Researcher: Which surface of the target does the binder cover?

Modeller: A patch of strands and loops on the CapF C-terminal domain-containing capsular polysaccharide assembling protein from a Deltaproteobacteria bacterium. It combines exposed hydrophobic side chains, accessible backbone and several glutamates. The structures and binding effects we discuss all come from computation, and none is an experimental measurement.

Researcher: The target sequence is: MRGVSVRPVQTFTDPRGVLEKLHPEPVLGEVYLVRVAPGASRGHHLHRRMGEWFTAISGRGVLGLFAPETGELEHLPLHGARVYVPPGVAHALFAEVGDAPWVVLACAEGGHDPEDVERVVVPGPGGEGW

The starting binder, a nanobody, is: EVQLVESGGGLVQAGGSLRLSCAASGRTFSLKMVGWFRQAPGKERTFVARILWRIDSTYYADSVKGRFTISRDNAKNTVYLQMNSLKPEDTAIYYCAAKEGLTPKGEYDYWGQGTQVTVSS

Folding the sequences together gives this model.
Amino acid sequence: MRGVSVRPVQTFTDPRGVLEKLHPEPVLGEVYLVRVAPGASRGHHLHRRMGEWFTAISGRGVLGLFAPETGELEHLPLHGARVYVPPGVAHALFAEVGDAPWVVLACAEGGHDPEDVERVVVPGPGGEGW
Amino acid sequence: EVQLVESGGGLVQAGGSLRLSCAASGRTFSLKMVGWFRQAPGKERTFVARILWRIDSTYYADSVKGRFTISRDNAKNTVYLQMNSLKPEDTAIYYCAAKEGLTPKGEYDYWGQGTQVTVSS
């Protein structure tokens, strides 16, 4: 999908544990966690001017990406990856059914601006939103 | 397959209204999304509005927000475009398009023949 970037999360492992570099760029705006209940979805919007990076912390799910004019649709797992979502691409987080929430880190390119957000339903991987 | 037929175009004065219809026939149960596009003389075809087939989710180009309304009547397999406060720059051939699947490719699968809308100043 145009403007979407998928990059690996750099990790460093030794007998003491693992270091994961989830956001190796300068912080330009809000940083927050989204905790999505099992089987639920959250987001369903696009930004008019601002992009965001997403990466998974724990649990299982997919990031849905939807071009609202053309119907281009992708569902990307975030395991071991971080995804840049540009302005104009609608997105939502879809947690897998199960016993644990899906936790996703979001790093926005700016502060919160309600005028920058437009509600757009993103179709789910199992037909959710249809 | 699916066939789309537009109707309701014509000549109207600036500030006026028109309602376009897009009648769908054939395997319409497979559709996921219907949209309206327009092409002014000598210009590329551009997005106007779309509606998802099974839920009431709409999306509009900025140039028509607040003036145009897309809707559907599933019993008639028809999608409407209500165009209010028309401007001369709305003059174009209006096309209905439909999509069976939401895929990584952003291409609409079916297109109508178009209906002319002319807005006089």

Numbering runs sequentially along each chain, with no antibody scheme. How do the two meet?

Modeller: In the binder's CDR3, Leu102 rests against target Phe66, Gly71, Leu73, Pro123 and Trp130. From CDR2, Tyr59 lies across target Leu46, Pro68, Glu69, Glu118 and Val120. Framework residues Asp62 and Lys65 form salt bridges with target Arg48 and Glu118, respectively.

Researcher: Every change is in the binder, and each step builds on the best version so far, the working design. What does Leu52Phe + Ile55Glu + Lys99Ile do?

Modeller: Predicted binding is greatly reduced, and the complex cannot be placed reliably. In the starting design, Leu52 grazes target Phe66 and Trp130, Ile55 contacts Val121, Gly129 and Trp130, and Lys99 meets Gly71. A charged glutamate may suit Ile55's greasy surroundings poorly, though the three effects cannot be separated.

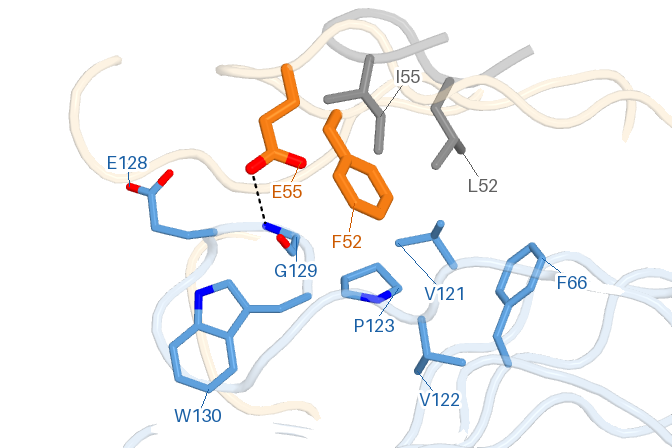
Binder Ile55Glu and Leu52Phe with target Phe66, Val121 and Trp130, showing old side chains in gray, new ones in orange and target residues in blue. Dashes in these pictures mark polar contacts in a single prediction; the text goes by what most predictions agree on, which may be fewer bonds.

Researcher: And Leu52Phe + Arg54Ser + Leu102Phe?

Modeller: The predicted effect is positive, and this becomes the working design. Phe52 sits against target Phe66, Val121 and Trp130, where leucine made only glancing contact, while Phe102 keeps Leu102's partners. Ser54 gives up arginine's contact with Trp130. Elsewhere, binder Lys99 gains target Thr70, Ile55 loses Val121, and Pro104 loses Glu74. The larger rings plausibly cover the hydrophobic patch better, but no single change can claim the gain.

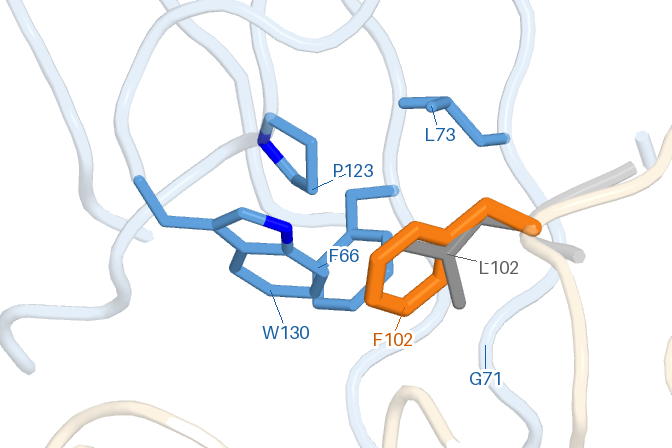
Binder Leu102Phe with target Phe66, Gly71, Leu73, Pro123 and Trp130.

Researcher: What about Met33Asn + Phe102Leu?

Modeller: That pair is predicted to impair binding severely, leaving no dependable arrangement. Met33, in CDR1, lies against target Thr70 and Gly71, and asparagine is shorter and more polar. With the ring at 102 also gone, the binder may lose its hold on both sides of Gly71.

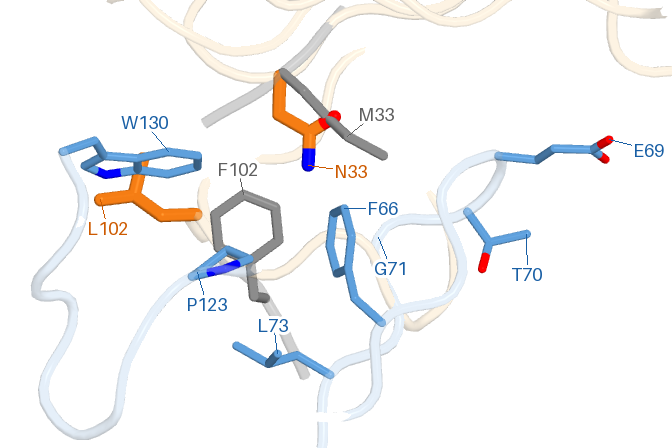
Binder Phe102Leu and Met33Asn, overlaid on the earlier pose, with target Phe66, Thr70, Gly71 and Leu73.

Researcher: How does Ile55Tyr + Phe102Leu fare?

Modeller: Its predicted effect is strongly negative. Tyr55 keeps target Trp130 and adds Gly129, but Leu102 retains only Trp130, losing Phe66, Gly71, Leu73 and Pro123. Binder Thr103 loses its backbone hydrogen bond to target Leu73, and Lys99 loses Thr70. Leucine reaches those partners in the starting design, so its fit seems to depend on its neighbours.

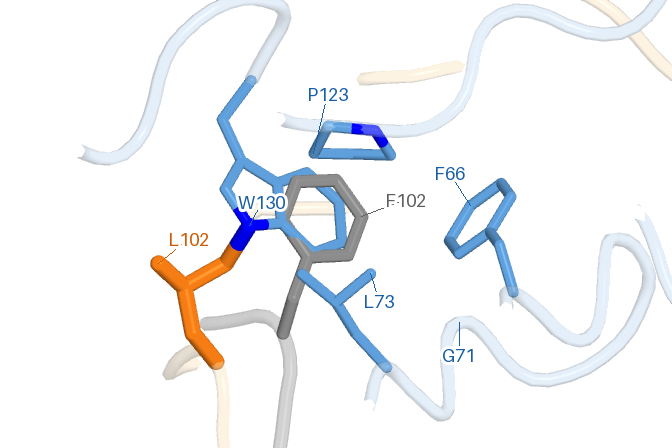
Binder Phe102Leu with target Phe66, Gly71, Leu73, Pro123 and Trp130.

Researcher: What happens with Lys32Ala + Thr103Glu?

Modeller: Predicted binding falls sharply, and the binder's position becomes uncertain. Lys32 has no lasting contact to lose, while Thr103 bonds to target Leu73 through its backbone, which glutamate also has. The contacts alone don't explain this, although both changes make the binder more negative beside an acidic surface.

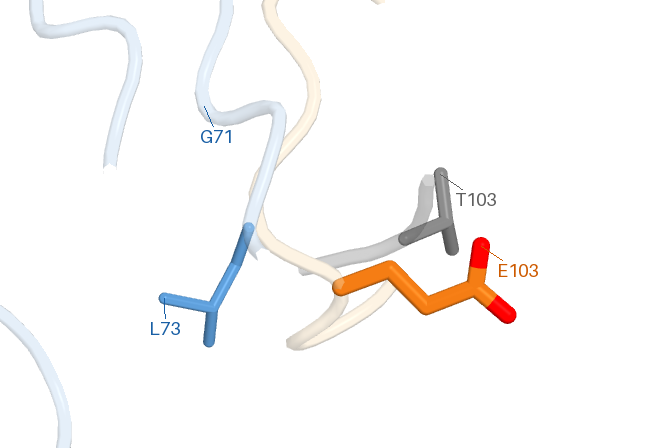
Binder Thr103Glu, overlaid on the earlier pose, with target Gly71 and Leu73.

Researcher: And Ile55Met + Pro104Gly?

Modeller: Predicted binding is improved, so both changes carry forward. Ile55's contact with target Trp130 gives way to Met55 brushing Val121. Gly104 skims Glu72, where proline skimmed Glu72 and Leu73. Such light contacts hardly account for the gain. Glycine may let CDR3 settle differently, since Phe102 now also forms a backbone hydrogen bond with target Leu73.

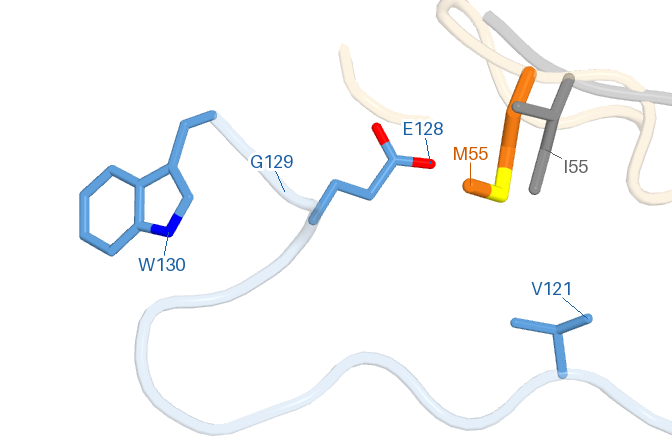
Binder Ile55Met with target Val121, Glu128, Gly129 and Trp130.

Researcher: What does Tyr59Ile + Tyr108Phe give?

Modeller: It is predicted to be highly deleterious, with no trustworthy complex. Isoleucine probably cannot span Tyr59's broad footprint from target Leu46 and Pro68 to Val120. Tyr108 contacts target Thr70 and hydrogen-bonds to the backbone of Glu69, and phenylalanine lacks its hydroxyl. Either loss could matter.

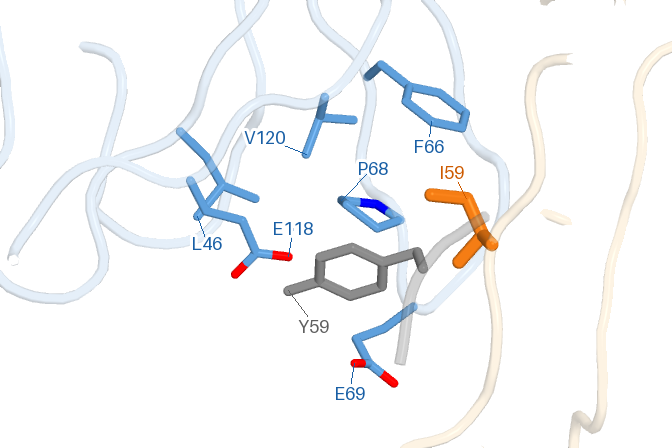
Binder Tyr59Ile with target Leu46, Pro68, Glu69, Glu118 and Val120.

Researcher: How about Lys32Arg + Phe102Ile?

Modeller: The predicted effect is heavily negative. Arg32 reaches target Trp130, whereas lysine only grazed Glu128, but Ile102 keeps none of phenylalanine's contacts. Binder Met55 gains target Gly129 and Gly104 gains a backbone bond to Leu73, while Ser57 loses Val121 and Lys99 loses Thr70. These peripheral gains apparently cannot make up for vacating the hydrophobic patch.

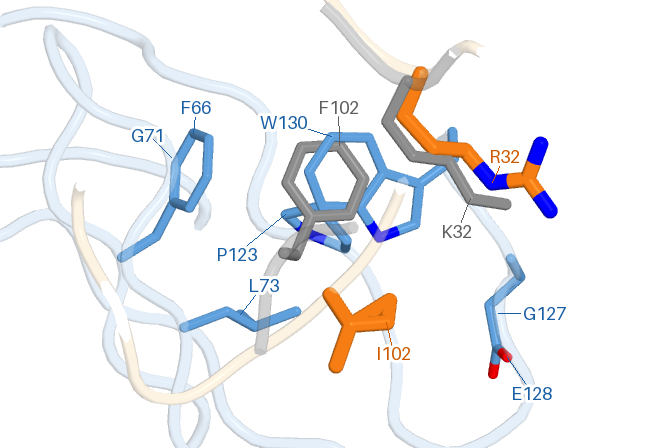
Binder Phe102Ile and Lys32Arg with target Phe66, Leu73, Pro123, Glu128 and Trp130.

Researcher: And Tyr59Glu + Phe102Tyr + Tyr108Leu?

Modeller: Together they are predicted to impair binding greatly, and no clear binding mode emerges. Glu59 would bring negative charge near target Glu69 and Glu118, Tyr102 would add a hydroxyl beside Leu73 and Pro123, and Leu108 has no hydroxyl to offer Glu69's backbone. This doesn't tell us whether tyrosine alone would be tolerated at 102.

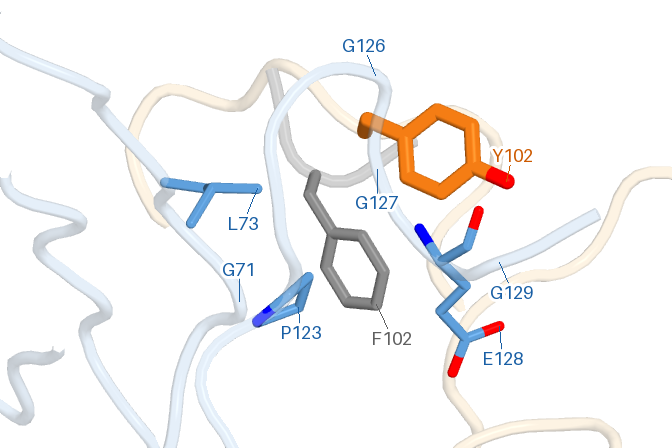
Binder Phe102Tyr, overlaid on the earlier pose, with target Gly71, Leu73 and Pro123.

Researcher: What follows from Phe52Ile + Tyr59Leu?

Modeller: Predicted binding is much reduced, without a convincing placement. In the working design, Phe52 contacts target Phe66, Val121 and Pro123, while Tyr59 covers the adjoining area around Pro68 and Val120. Both replacements are hydrophobic, which suggests that size and a flat shape count as well.

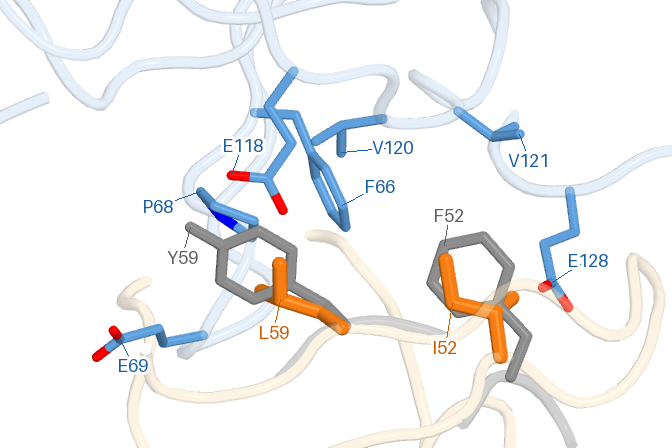
Binder Tyr59Leu and Phe52Ile, overlaid on the earlier pose, with target Phe66, Pro68, Val120 and Val121.

Researcher: And Phe52Leu + Tyr108Leu?

Modeller: The pair is predicted to be very deleterious, and the complex is poorly defined. Position 52 returns to the leucine that only grazed the target at the start. Position 108 loses the ring beside target Thr70 and the hydroxyl available to Glu69. Both sides of the interface probably loosen.

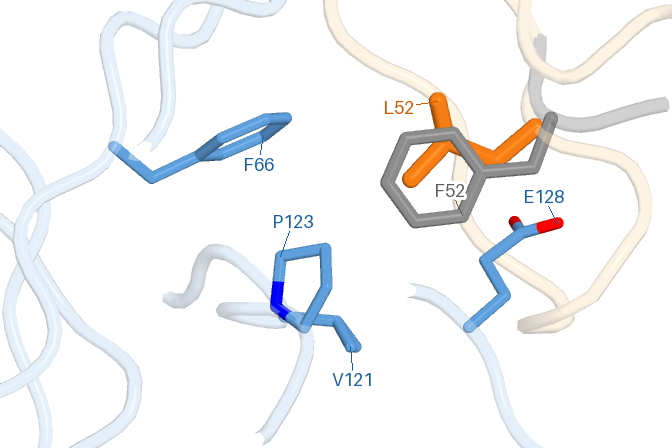
Binder Phe52Leu, overlaid on the earlier pose, with target Phe66, Val121 and Pro123.

Researcher: What about Phe52Trp + Gly104Leu + Gly106Arg?

Modeller: Predicted binding drops steeply, with no reliable orientation for the binder. Tryptophan may be too large for Phe52's place among target Phe66, Val121 and Pro123. Both glycines lie close to target Glu72, and Gly106 also brushes Thr70, so added side chains could crowd or reshape CDR3. The cause remains unresolved.

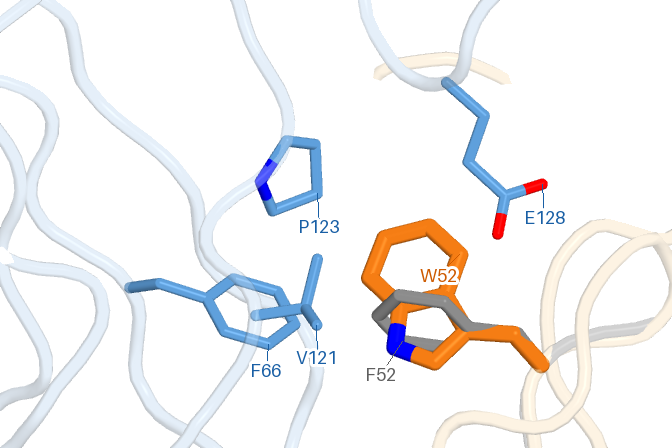
Binder Phe52Trp, overlaid on the earlier pose, with target Phe66, Val121 and Pro123.

Researcher: How does Ser54Trp + Phe102Leu + Tyr108Phe come out?

Modeller: The predicted effect is strongly negative, and the pose is again unresolved. Ser54 makes no persistent contact, and any benefit from tryptophan there is not evident. The other changes remove the ring beside target Phe66 and Leu73 and the hydroxyl near Glu69, making them the likelier causes.

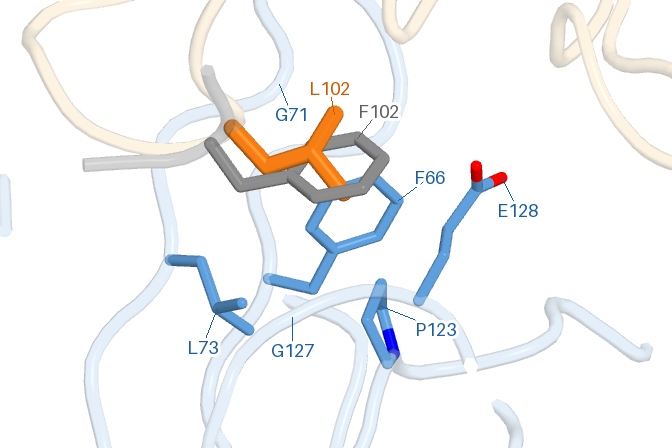
Binder Phe102Leu, overlaid on the earlier pose, with target Phe66, Gly71, Leu73 and Pro123.

Researcher: And Gly101Arg + Gly104Lys?

Modeller: These are predicted to improve binding, and both join the working design. Lys104 lies against target Glu74, where glycine only skimmed Glu72. Position 101 makes no consistent contact before or after, and binder Met33 loses target Gly71. Extra positive charge may complement the acidic surface, though no new salt bridge appears and neither change is tested alone.

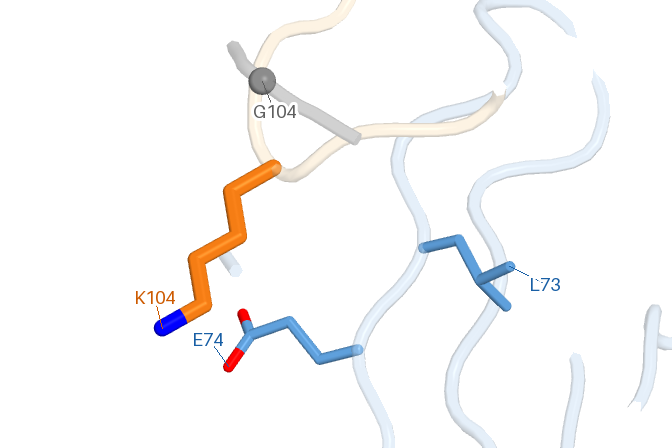
Binder Gly104Lys with target Leu73 and Glu74.

Researcher: What does Arg50Leu + Phe52Ile + Thr103Val do?

Modeller: Predicted binding is drastically reduced, and no credible complex forms. Arg50 hydrogen-bonds to the backbone of target Pro68, which a leucine side chain cannot do. Ile52 removes the ring beside Phe66 and Val121. Valine could in principle keep Thr103's backbone bond to target Leu73, so its role is less clear.

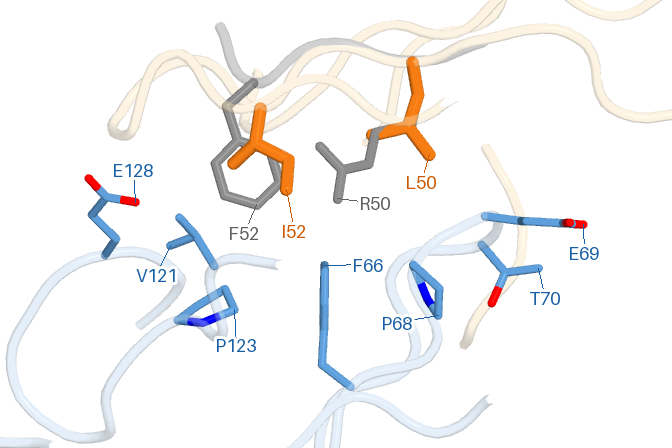
Binder Phe52Ile and Arg50Leu, overlaid on the earlier pose, with target Phe66, Pro68, Val121 and Pro123.

Researcher: How about Phe52Asn + Thr103Arg?

Modeller: That combination is predicted to impair binding badly, leaving the binder's placement in doubt. Small, polar asparagine seems a poor match for target Phe66, Val121 and Pro123. Arginine might disturb the backbone pairing with Leu73, and its positive charge does not rescue the pair.

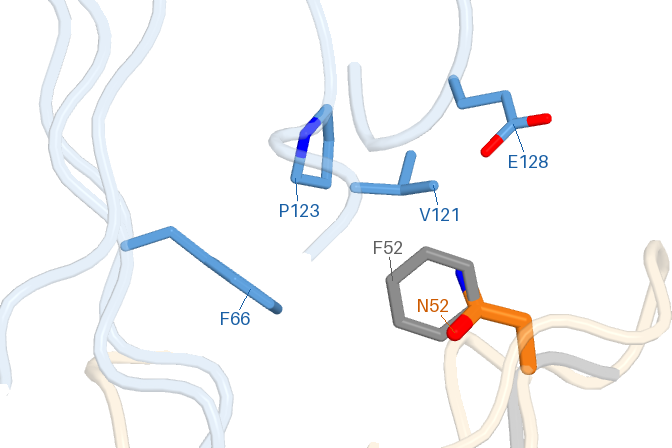
Binder Phe52Asn, overlaid on the earlier pose, with target Phe66, Val121 and Pro123.

Researcher: And Tyr59His + Phe102Gln + Lys104Tyr?

Modeller: It is predicted to be severely deleterious, with no settled pose. Histidine offers a smaller ring for the area around target Pro68 and Val120, glutamine puts an amide against Phe66 and Leu73, and tyrosine removes the positive charge beside Glu74. Any of these could contribute.

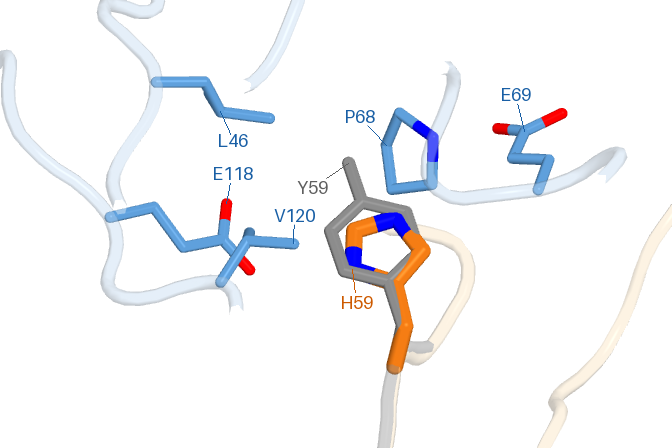
Binder Tyr59His, overlaid on the earlier pose, with target Leu46, Pro68, Glu69, Glu118 and Val120.

Researcher: Which design is best overall?

Modeller: The one carrying Leu52Phe + Arg54Ser + Ile55Met + Gly101Arg + Leu102Phe + Pro104Lys. Its predicted binding is greatly improved over the start, and its interface is modelled with confidence.

Its sequence is: EVQLVESGGGLVQAGGSLRLSCAASGRTFSLKMVGWFRQAPGKERTFVARIFWSMDSTYYADSVKGRFTISRDNAKNTVYLQMNSLKPEDTAIYYCAAKERFTKKGEYDYWGQGTQVTVSS

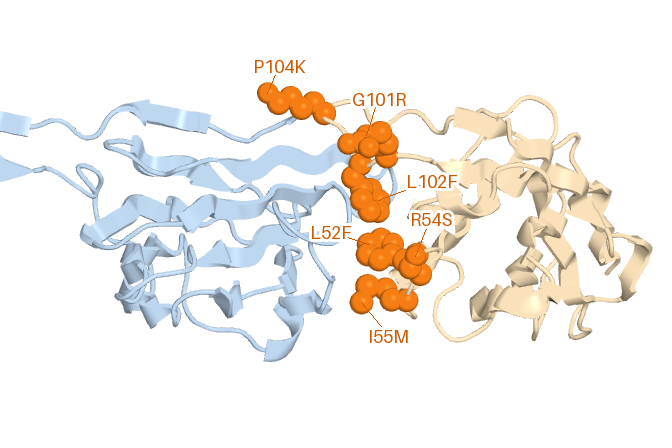
The whole final complex, with the target pale blue, the binder pale orange and side chains that differ from the start as orange spheres.

Researcher: What does this target want from a binder?

Modeller: The predictions favor phenylalanine at binder positions 52 and 102, covering the hydrophobic patch of target Phe66, Leu73, Val121 and Pro123, with Tyr59 spread over the area around Pro68 and Val120. They favor keeping the hydrogen bonds to target backbone: Arg50 to Pro68, Tyr108 to Glu69 and Thr103 to Leu73. The framework salt bridges from Asp62 and Lys65 persist, though they are untested. At the edge, the predictions lean toward positive residues at 101 and 104, with lysine beside target Glu74.

They disfavor replacing the central rings with aliphatic or polar side chains, removing Tyr108's hydroxyl, and adding negative charge near the target's glutamates or hydrophobic patch. Because every step combines changes, each preference for a single position is an inference.